Designing a minibinder against a rhodanese domain-containing protein

The target is a rhodanese domain-containing protein from Percomorphaceae.

Target sequence: MAGADSGTVSYEELKQLLANNPNLFLVDVRNKDEWDNGHIPRAIHIQLDTVEAAFSMNPEDFRAKYGVGKPPLDSPNMVFYCRTGKRSAQGLCKVKHMGYVNVRNYPGSYTEWSEREGRGSS

Starting binder sequence: SERELRKAFDDLYTLIMAGVMEMGREVSPEEYRRVKREAERKHLPRFIRNGGRISDEELVEIARFILKILGMPEESEEELLKFLRMP

Modelled complex:
């Protein structure tokens, strides 16, 4: 049964979502240089200062710009991350204020992700 | 400009409230707007006068004010400040 209302996602949960949830909507709110230097698989890039504009778009414009469907307000599948979890918490706050009530933060973010994935890849 | 400074204050407010929500305090859209207006009334004039620069002491004052309005326990302050001071 779903215990997904914790508000946060651990590294282990994110690995499971990536492997098992085709509806995962993963948002990287870092700047472009950070994104270009590496990002989590399946993430889309919506820089923090553009988050409100992005989620204010109609669904057709959102799909045209980001290449994926805009999630519904009640989506349980939205996860935000950044480098250390701070900017993603800010982005999460913005979209919760807009009605995305189930959005979650990955607080370990890319710092944890890259460390954990790097250990396993060499 | 004053418009840029107001935006900076909005960003600071968003950061503080992000910390509050990370601590598990749910905030309705109506409550969020109300607390924002109160924080602006109390703290925005000095923020603008100082050109958007705030000391650690001022940050603590704003965070404490918001926690008090939200009815959060006094011990919440240290946890919120830890979040706000993350690199």
């Amino acid at each position: 049964m779903a215990g997904a209302d914790s508000g946060t996602v651990s590294y282990e949960e994110l690995k499971q979502l990536l492997a098992n949830n085709p509806n995962l909507f993963l948002v990287d709110v870092r700047n472009k240089d950070e994104w270009d230097n590496g990002h989590i698989p399946r993430a889309i890039h919506i820089q923090l200062d553009t988050v409100e504009a992005a989620f204010s778009m109609n669904p057709e414009d959102f799909r045209a710009k980001y290449g994926v469907g805009k999630p519904p307000l009640d989506s349980p599948n939205m996860v935000f991350y950044c480098r250390t979890g701070k900017r993603s918490a800010q982005g999460l706050c913005k979209v919760k204020h807009m009605g995305y009530v189930n959005v979650r933060n990955y607080p370990g973010s890319y710092t944890e992700w890259s460390e954990r994935e790097g250990r396993g890849s060499s | 400009s004053e418009r840029e400074l107001r935006k900076a204050f909005d960003d600071l407010y968003t950061l503080i409230m992000a910390g509050v929500m990370e601590m598990g305090r749910e905030v309705s859209p109506e409550e969020y707007r109300r607390v924002k207006r109160e924080a602006e009334r109390k703290h925005l004039p000095r923020f603008i006068r100082n050109g958007g620069r705030i000391s650690d002491e001022e940050l603590v004052e704003i965070a404490r004010f918001i926690l008090k309005i939200l009815g959060m326990p006094e011990e919440s302050e240290e946890e919120l400040l830890k979040f706000l001071r993350m690199p």

All structures and outcomes here come from computed predictions, with no affinities measured.

Step 1. What does A18I + M86L do to the starting design, our first parent? The binder's Ala18, in helix 1, rests on target Ala89. Its loop residue Met86 lies against target Thr84 and Lys86, with a backbone hydrogen bond to the lysine. Result: the modelled interaction gets much weaker. No reliable pose emerges. Branched isoleucine may crowd a spot that fits alanine, though the loop change could also matter.

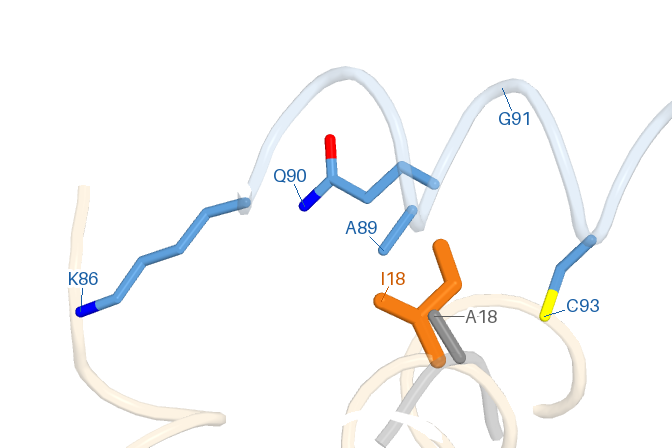
A18I near target Ala89, Gln90 and Cys93, with the old side chain in gray, the new one in orange and target residues in blue. Only one of the repeated predictions is pictured each time, with dashes for its possible hydrogen bonds; the text counts only contacts that most of the models share.

Step 2. How does A18V + E22A fare? Both binder positions meet target Ala89 from helix 1, and Glu22 also reaches target Asn105 on a strand. Result: the pair is computed to be unfavorable. The binder's placement becomes uncertain. Even valine adds bulk at 18, while alanine at 22 is probably too short to reach the asparagine.

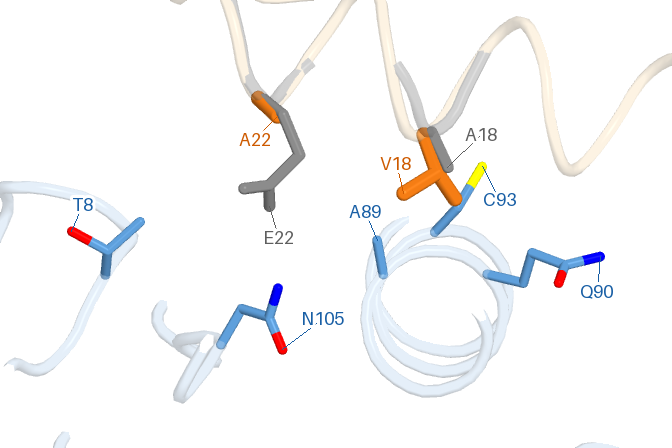
A18V + E22A laid onto the parent's pose, near target Ala89, Gln90 and Asn105.

Step 3. What about A18K + E22F? These replace the same two binder neighbors of target Ala89 with a long cation and an aromatic ring. Result: the prediction is strongly unfavorable, with no settled pose. Lysine may be hard to bury against an alanine, and phenylalanine offers no polar group to target Asn105.

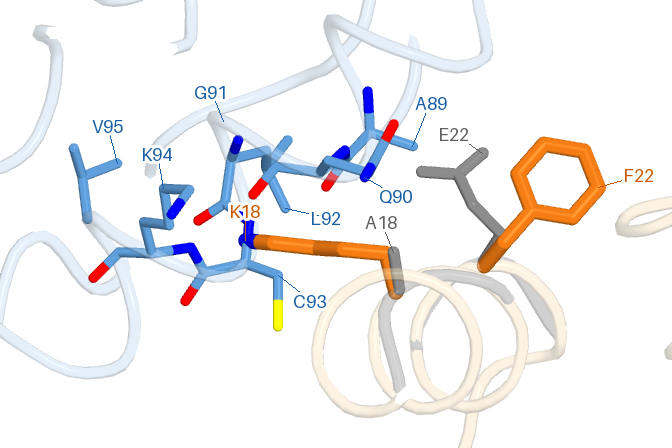
A18K + E22F overlaid on the parent's pose, beside target Ala89, Gln90 and Cys93.

Step 4. Where does K7G + M21V + E22Q lead? In binder helix 1, Lys7 sits near the like charge of target Lys94, Met21 touches target Cys93, and Glu22 meets target Ala89 and Asn105. Result: the modelled interaction weakens, and the pose is unresolved. Glycine removes a possible repulsion but tends to destabilize helices, which may outweigh any relief.

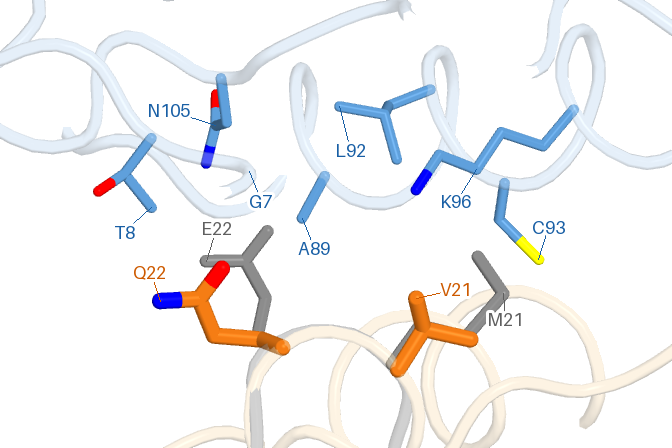
M21V and E22Q laid onto the parent's pose, near target Cys93, Lys96 and Asn105.

Step 5. What happens with L15Y + A18R? The binder's Leu15 nestles against target Lys86 and Gln90, about one helical turn from where its Ala18 meets target Ala89. Result: a large loss in predicted binding. The model finds no dependable arrangement, perhaps because two bulky side chains hold helix 1 away from the target helix.

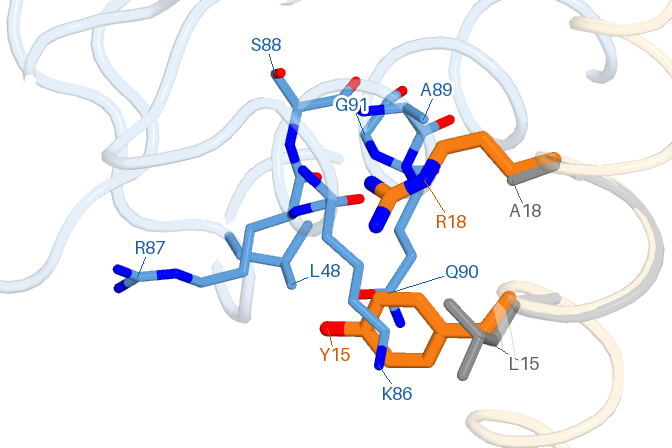
L15Y + A18R superimposed on the parent's pose, near target Lys86, Ala89 and Gln90.

Step 6. How does the target respond to E22H + L84V + M86F? Binder Glu22 touches target Ala89 and Asn105. Binder Leu84, in helix 4, and Met86 both make backbone hydrogen bonds to target Lys86, and Met86 also contacts target Thr84. Result: the combination is computed to be unfavorable. Rings may fit poorly where flexible chains sat, but without a trustworthy pose the cause stays open.

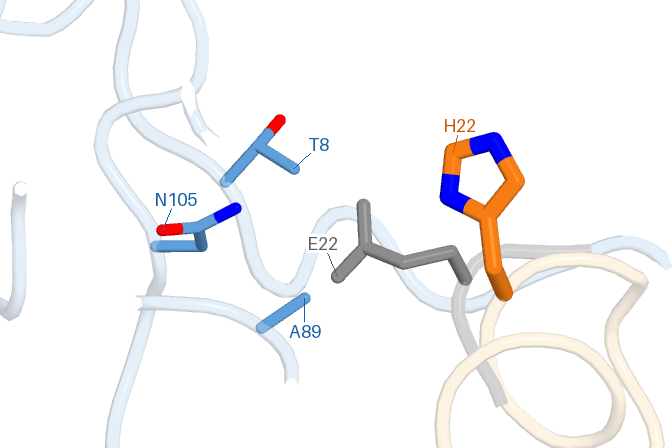
E22H beside target Thr8, Ala89 and Asn105.

Step 7. What comes of T14V + M21V? In binder helix 1, Thr14 lies against target Gln90 and Cys93, and Met21 also touches that cysteine. Result: the modelled interaction gets stronger, and this becomes the parent. Val14 contacts target Gln90 and Lys94, while Val21 only grazes target Leu92 and Lys96. Valine swaps threonine's hydroxyl for a methyl, which may suit the nonpolar stems of glutamine and lysine, although neither change is tested alone.

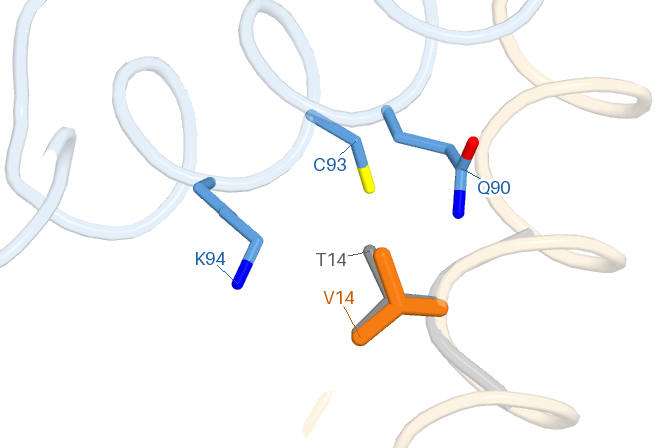
T14V with target Gln90, Cys93 and Lys94.

Step 8. What does V14I + R33M + F83L bring? Binder Val14 sits against target Gln90 and Lys94, Arg33 in helix 2 against target His97, and Phe83 in helix 4 against target Lys86 and Ala89. Result: this set is computed to be highly unfavorable. No clear pose remains. Isoleucine may overfill its site, or leucine may cover less surface than the phenyl ring.

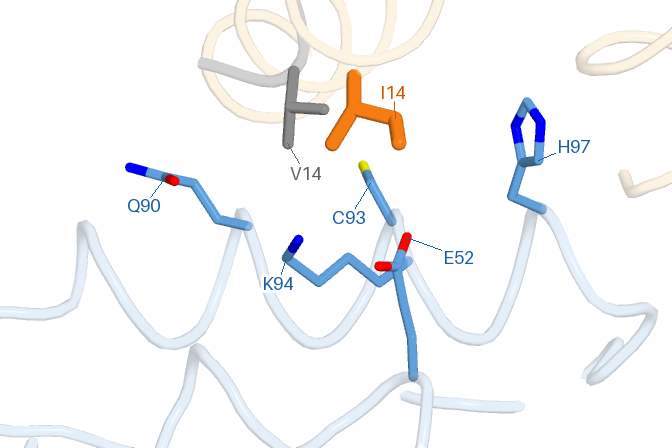
V14I near target Gln90, Cys93 and Lys94.

Step 9. And A18L + Y32R + R85Q? Binder Ala18 now contacts target Ala89 and Gln90. Its Tyr32, in helix 2, leans on target His97, and its Arg85, in helix 4, brushes target Lys86. Result: predicted binding falls sharply, with no reliable placement. Crowding at 18 is again plausible, as is the cost of trading an aromatic ring for a cation near the target's lysines.

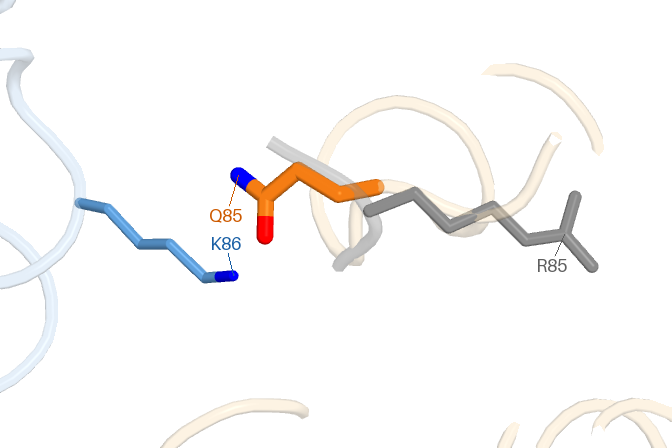
R85Q laid onto the parent's pose, next to target Lys86.

Step 10. What follows from V14T + P29M? Binder Val14, against target Gln90 and Lys94, returns to threonine. Binder Pro29, in helix 2, has only a glancing contact with target His97. Result: the modelled interaction becomes far weaker, and the pose uncertain. This fits a preference for a nonpolar residue at 14, though Met29 may share responsibility.

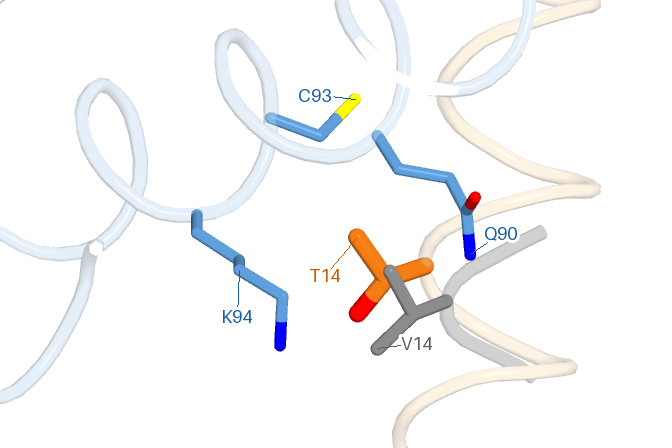
V14T beside target Gln90, Cys93 and Lys94.

Step 11. How does V21E + P29D play out? Binder Val21 just skims target Leu92 and Lys96, and binder Pro29 does the same at target His97. Result: the pair is computed to be strongly favorable and is carried forward. Glu21 lies along target Lys96, forms a salt bridge with it and hydrogen-bonds to target His97. Asp29 also hydrogen-bonds to that histidine. The likely gain comes from replacing marginal nonpolar contacts with carboxylates that complement a basic patch.

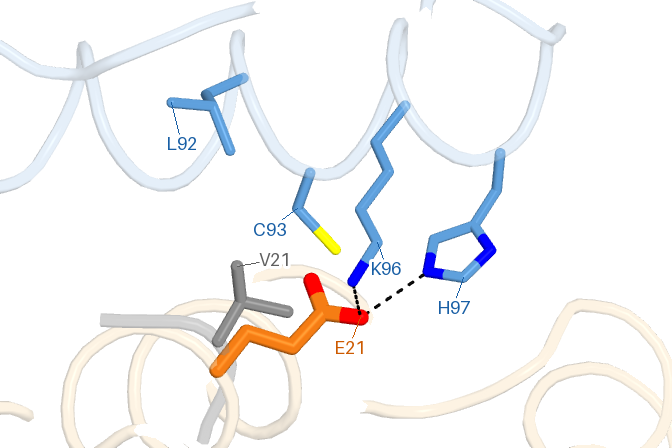
V21E with target Leu92, Cys93, Lys96 and His97.

Step 12. What is the effect of L15D + E22Q + D29P? Binder Leu15 contacts target Lys86 and Gln90. Binder Glu22 touches target Ala89 and now hydrogen-bonds to target Asn105, while Asp29 bonds to target His97. Result: the modelled interaction weakens greatly, leaving no convincing pose. Aspartate lacks leucine's nonpolar surface, and proline cannot supply the side-chain bond to the histidine.

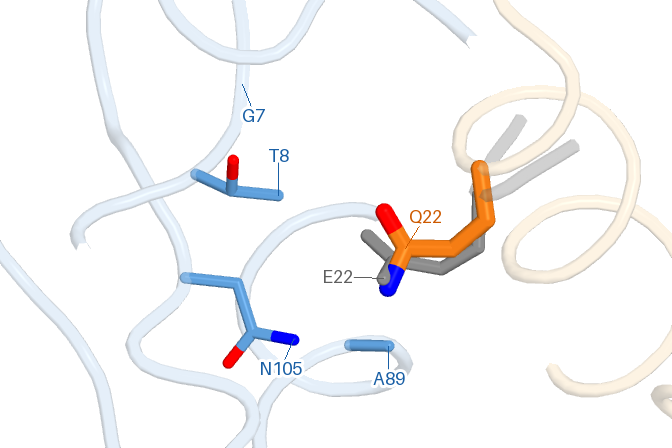
E22Q near target Thr8, Ala89 and Asn105.

Step 13. What about D29P + L84V? The binder's Asp29 hydrogen-bonds to target His97, and its Leu84 makes a backbone bond to target Lys86. Result: the computed effect is unfavorable. Val84 keeps the backbone bond, but Pro29 hardly reaches the histidine, and binder Glu22 loses its bond to target Asn105. Those missing polar contacts probably account for the decline.

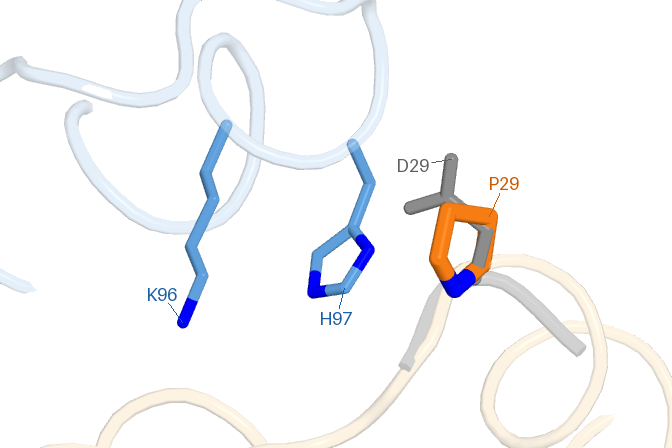
D29P beside target Lys96 and His97.

Step 14. Where does E22Q + D56E + L84V take the design? Binder Glu22 meets target Ala89 and bonds to target Asn105. Binder Asp56, in helix 3, has no lasting target contact, and Leu84 bonds through its backbone to target Lys86. Result: the modelled interaction strengthens, giving a new parent. Gln22 and Val84 keep their predecessors' contacts, and Glu56 still makes no steady one, so the contacts do not explain the gain.

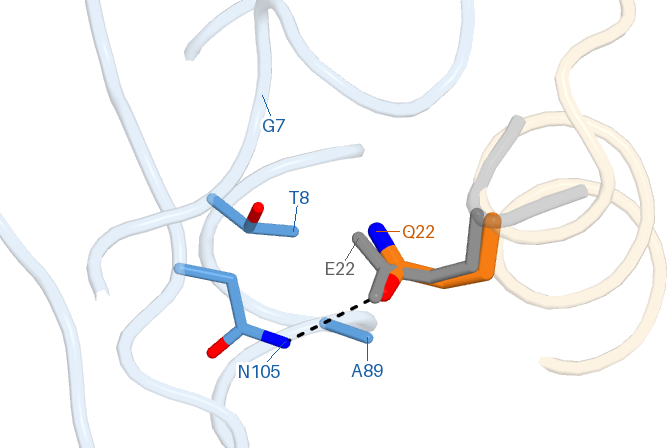
E22Q with target Thr8, Ala89 and Asn105.

Step 15. What does E21V + D29P do here? Binder Glu21 has a salt bridge to target Lys96, and both it and Asp29 hydrogen-bond to target His97. Result: the changes are computed to be very unfavorable. Val21 still touches the lysine and Pro29 grazes the histidine, but the salt bridge and both hydrogen bonds are gone. This mirrors step 11 and suggests that touching this patch is no substitute for polar pairing.

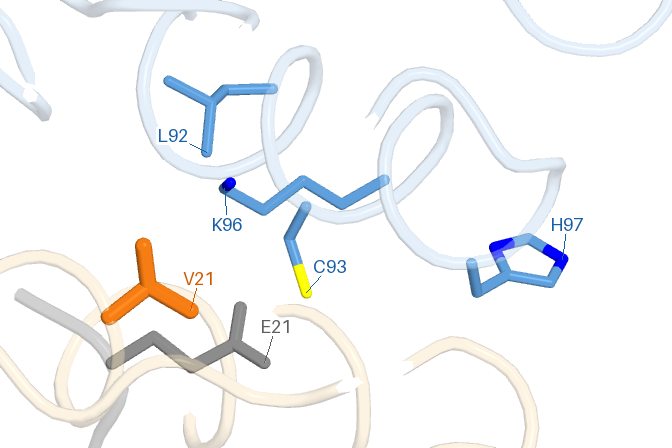
E21V near target Cys93, Lys96 and His97.

Step 16. How does D29P + N50E compare? Both sit in binder helix 2, where Asp29 bonds to target His97 and Asn50 has no persistent target contact. Result: predicted binding gets weaker. Pro29 only brushes the histidine and Glu50 finds no steady partner, though binder Pro87 gains a backbone hydrogen bond to target Thr84. Losing the Asp29 bond is the likeliest cause. The drop is smaller than in step 15, hinting that Glu21 contributes too.

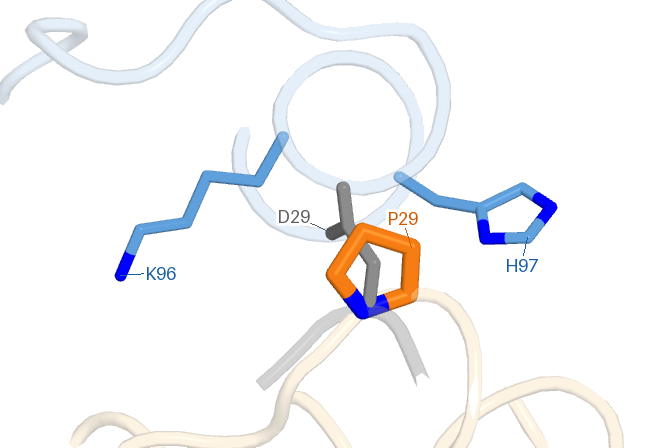
D29P with target Lys96 and His97.

Step 17. What happens with M17L + E26D + F83W? Binder Met17, in helix 1, lightly touches target Cys93, and loop residue Glu26 has no regular partner. Binder Phe83 rests on target Lys86 and Ala89. Result: the modelled interaction is much weaker. Leu17 and Trp83 keep the old contacts, and Asp26 gains a salt bridge to target Lys96. However, binder Glu21 loses its packing against that lysine and its bond to target His97, and binder Ala18 loses target Gln90. Competition for the lysine, or the larger ring, may shift helix 1.

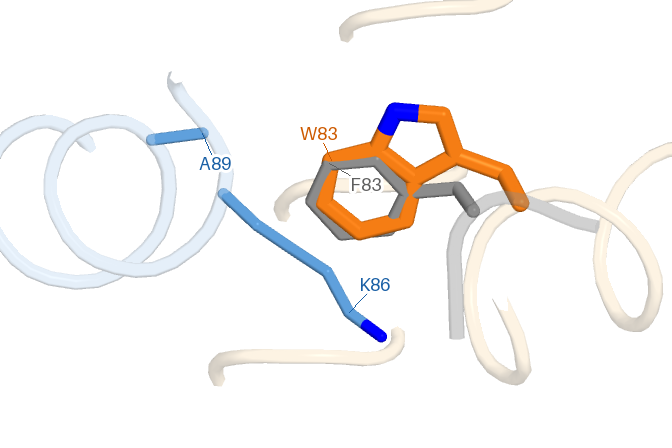
F83W against target Lys86 and Ala89.

Step 18. What comes of L15D + F83Y? Binder Leu15 lies against target Gln90, and binder Phe83 against target Lys86 and Ala89. Result: the pair is computed to be strongly unfavorable. No dependable pose is found. Both changes put polar groups on nonpolar contact surfaces, where shedding water may be costly.

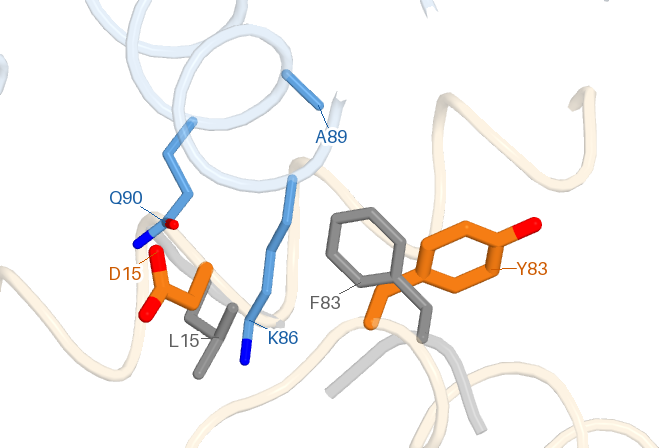
L15D + F83Y laid onto the parent's pose, near target Lys86, Ala89 and Gln90.

Step 19. How does L15D + E21V + V84D fare? Binder Leu15 touches target Gln90, Glu21 pairs with target Lys96 and His97, and Val84 makes a backbone bond to target Lys86. Result: the modelled interaction weakens substantially, and the placement is unclear. A nonpolar contact and a salt bridge are probably lost together, and new acids near the target's Lys86 do not appear to compensate.

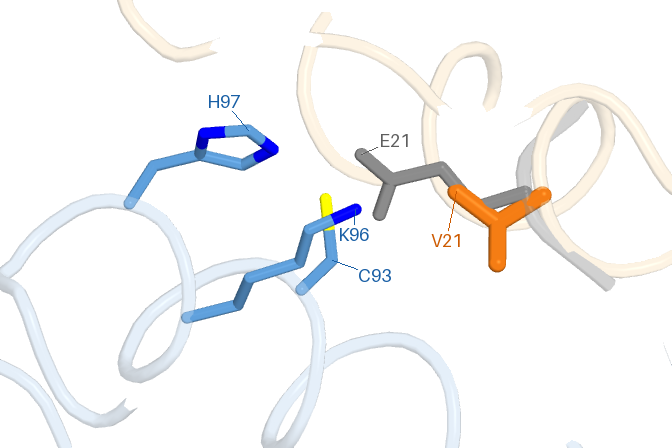
E21V overlaid on the parent's pose, beside target Cys93, Lys96 and His97.

The best design overall comes from step 14 and carries T14V + M21E + E22Q + P29D + D56E + L84V relative to the start. Its predicted interaction is much stronger than the starting design's, and its interface is modelled with confidence.

Final binder sequence: SERELRKAFDDLYVLIMAGVEQMGREVSDEEYRRVKREAERKHLPRFIRNGGRISEEELVEIARFILKILGMPEESEEELLKFVRMP

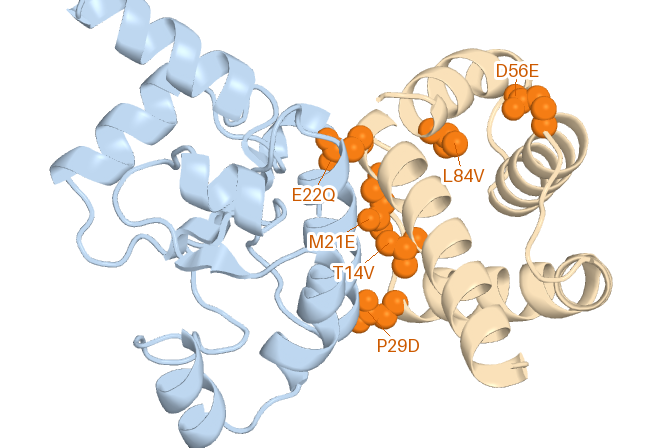
The final complex, with the target in pale blue, the binder in pale orange and side chains that differ from the start as orange spheres.

What does this target want from a binder? Every step combines changes, so preferences at single positions are inferences. The predictions favor a compact, nonpolar face on binder helix 1: Val14 against target Gln90, Cys93 and Lys94, Leu15 against target Gln90, and little Ala18 against target Ala89 and Gln90. The clearest gain in predicted binding comes from acids at binder positions 21 and 29, with glutamate engaging target Lys96 and His97 and aspartate bonding to His97.

Around these, the favored design has binder Gln22 hydrogen-bonding to target Asn105, Tyr32 against target Cys93 and His97, and Phe83 against target Lys86 and Ala89. Binder Val84 and Met86 hold target Lys86 through backbone bonds. The predictions disfavor variants that enlarge binder Ala18, put aspartate or tyrosine at 15, replace Phe83, or remove the acids at 21 and 29. Extra negative charge is not enough in itself, and seems to help when it reaches the target's Lys96 and His97 without disturbing the neighboring contacts.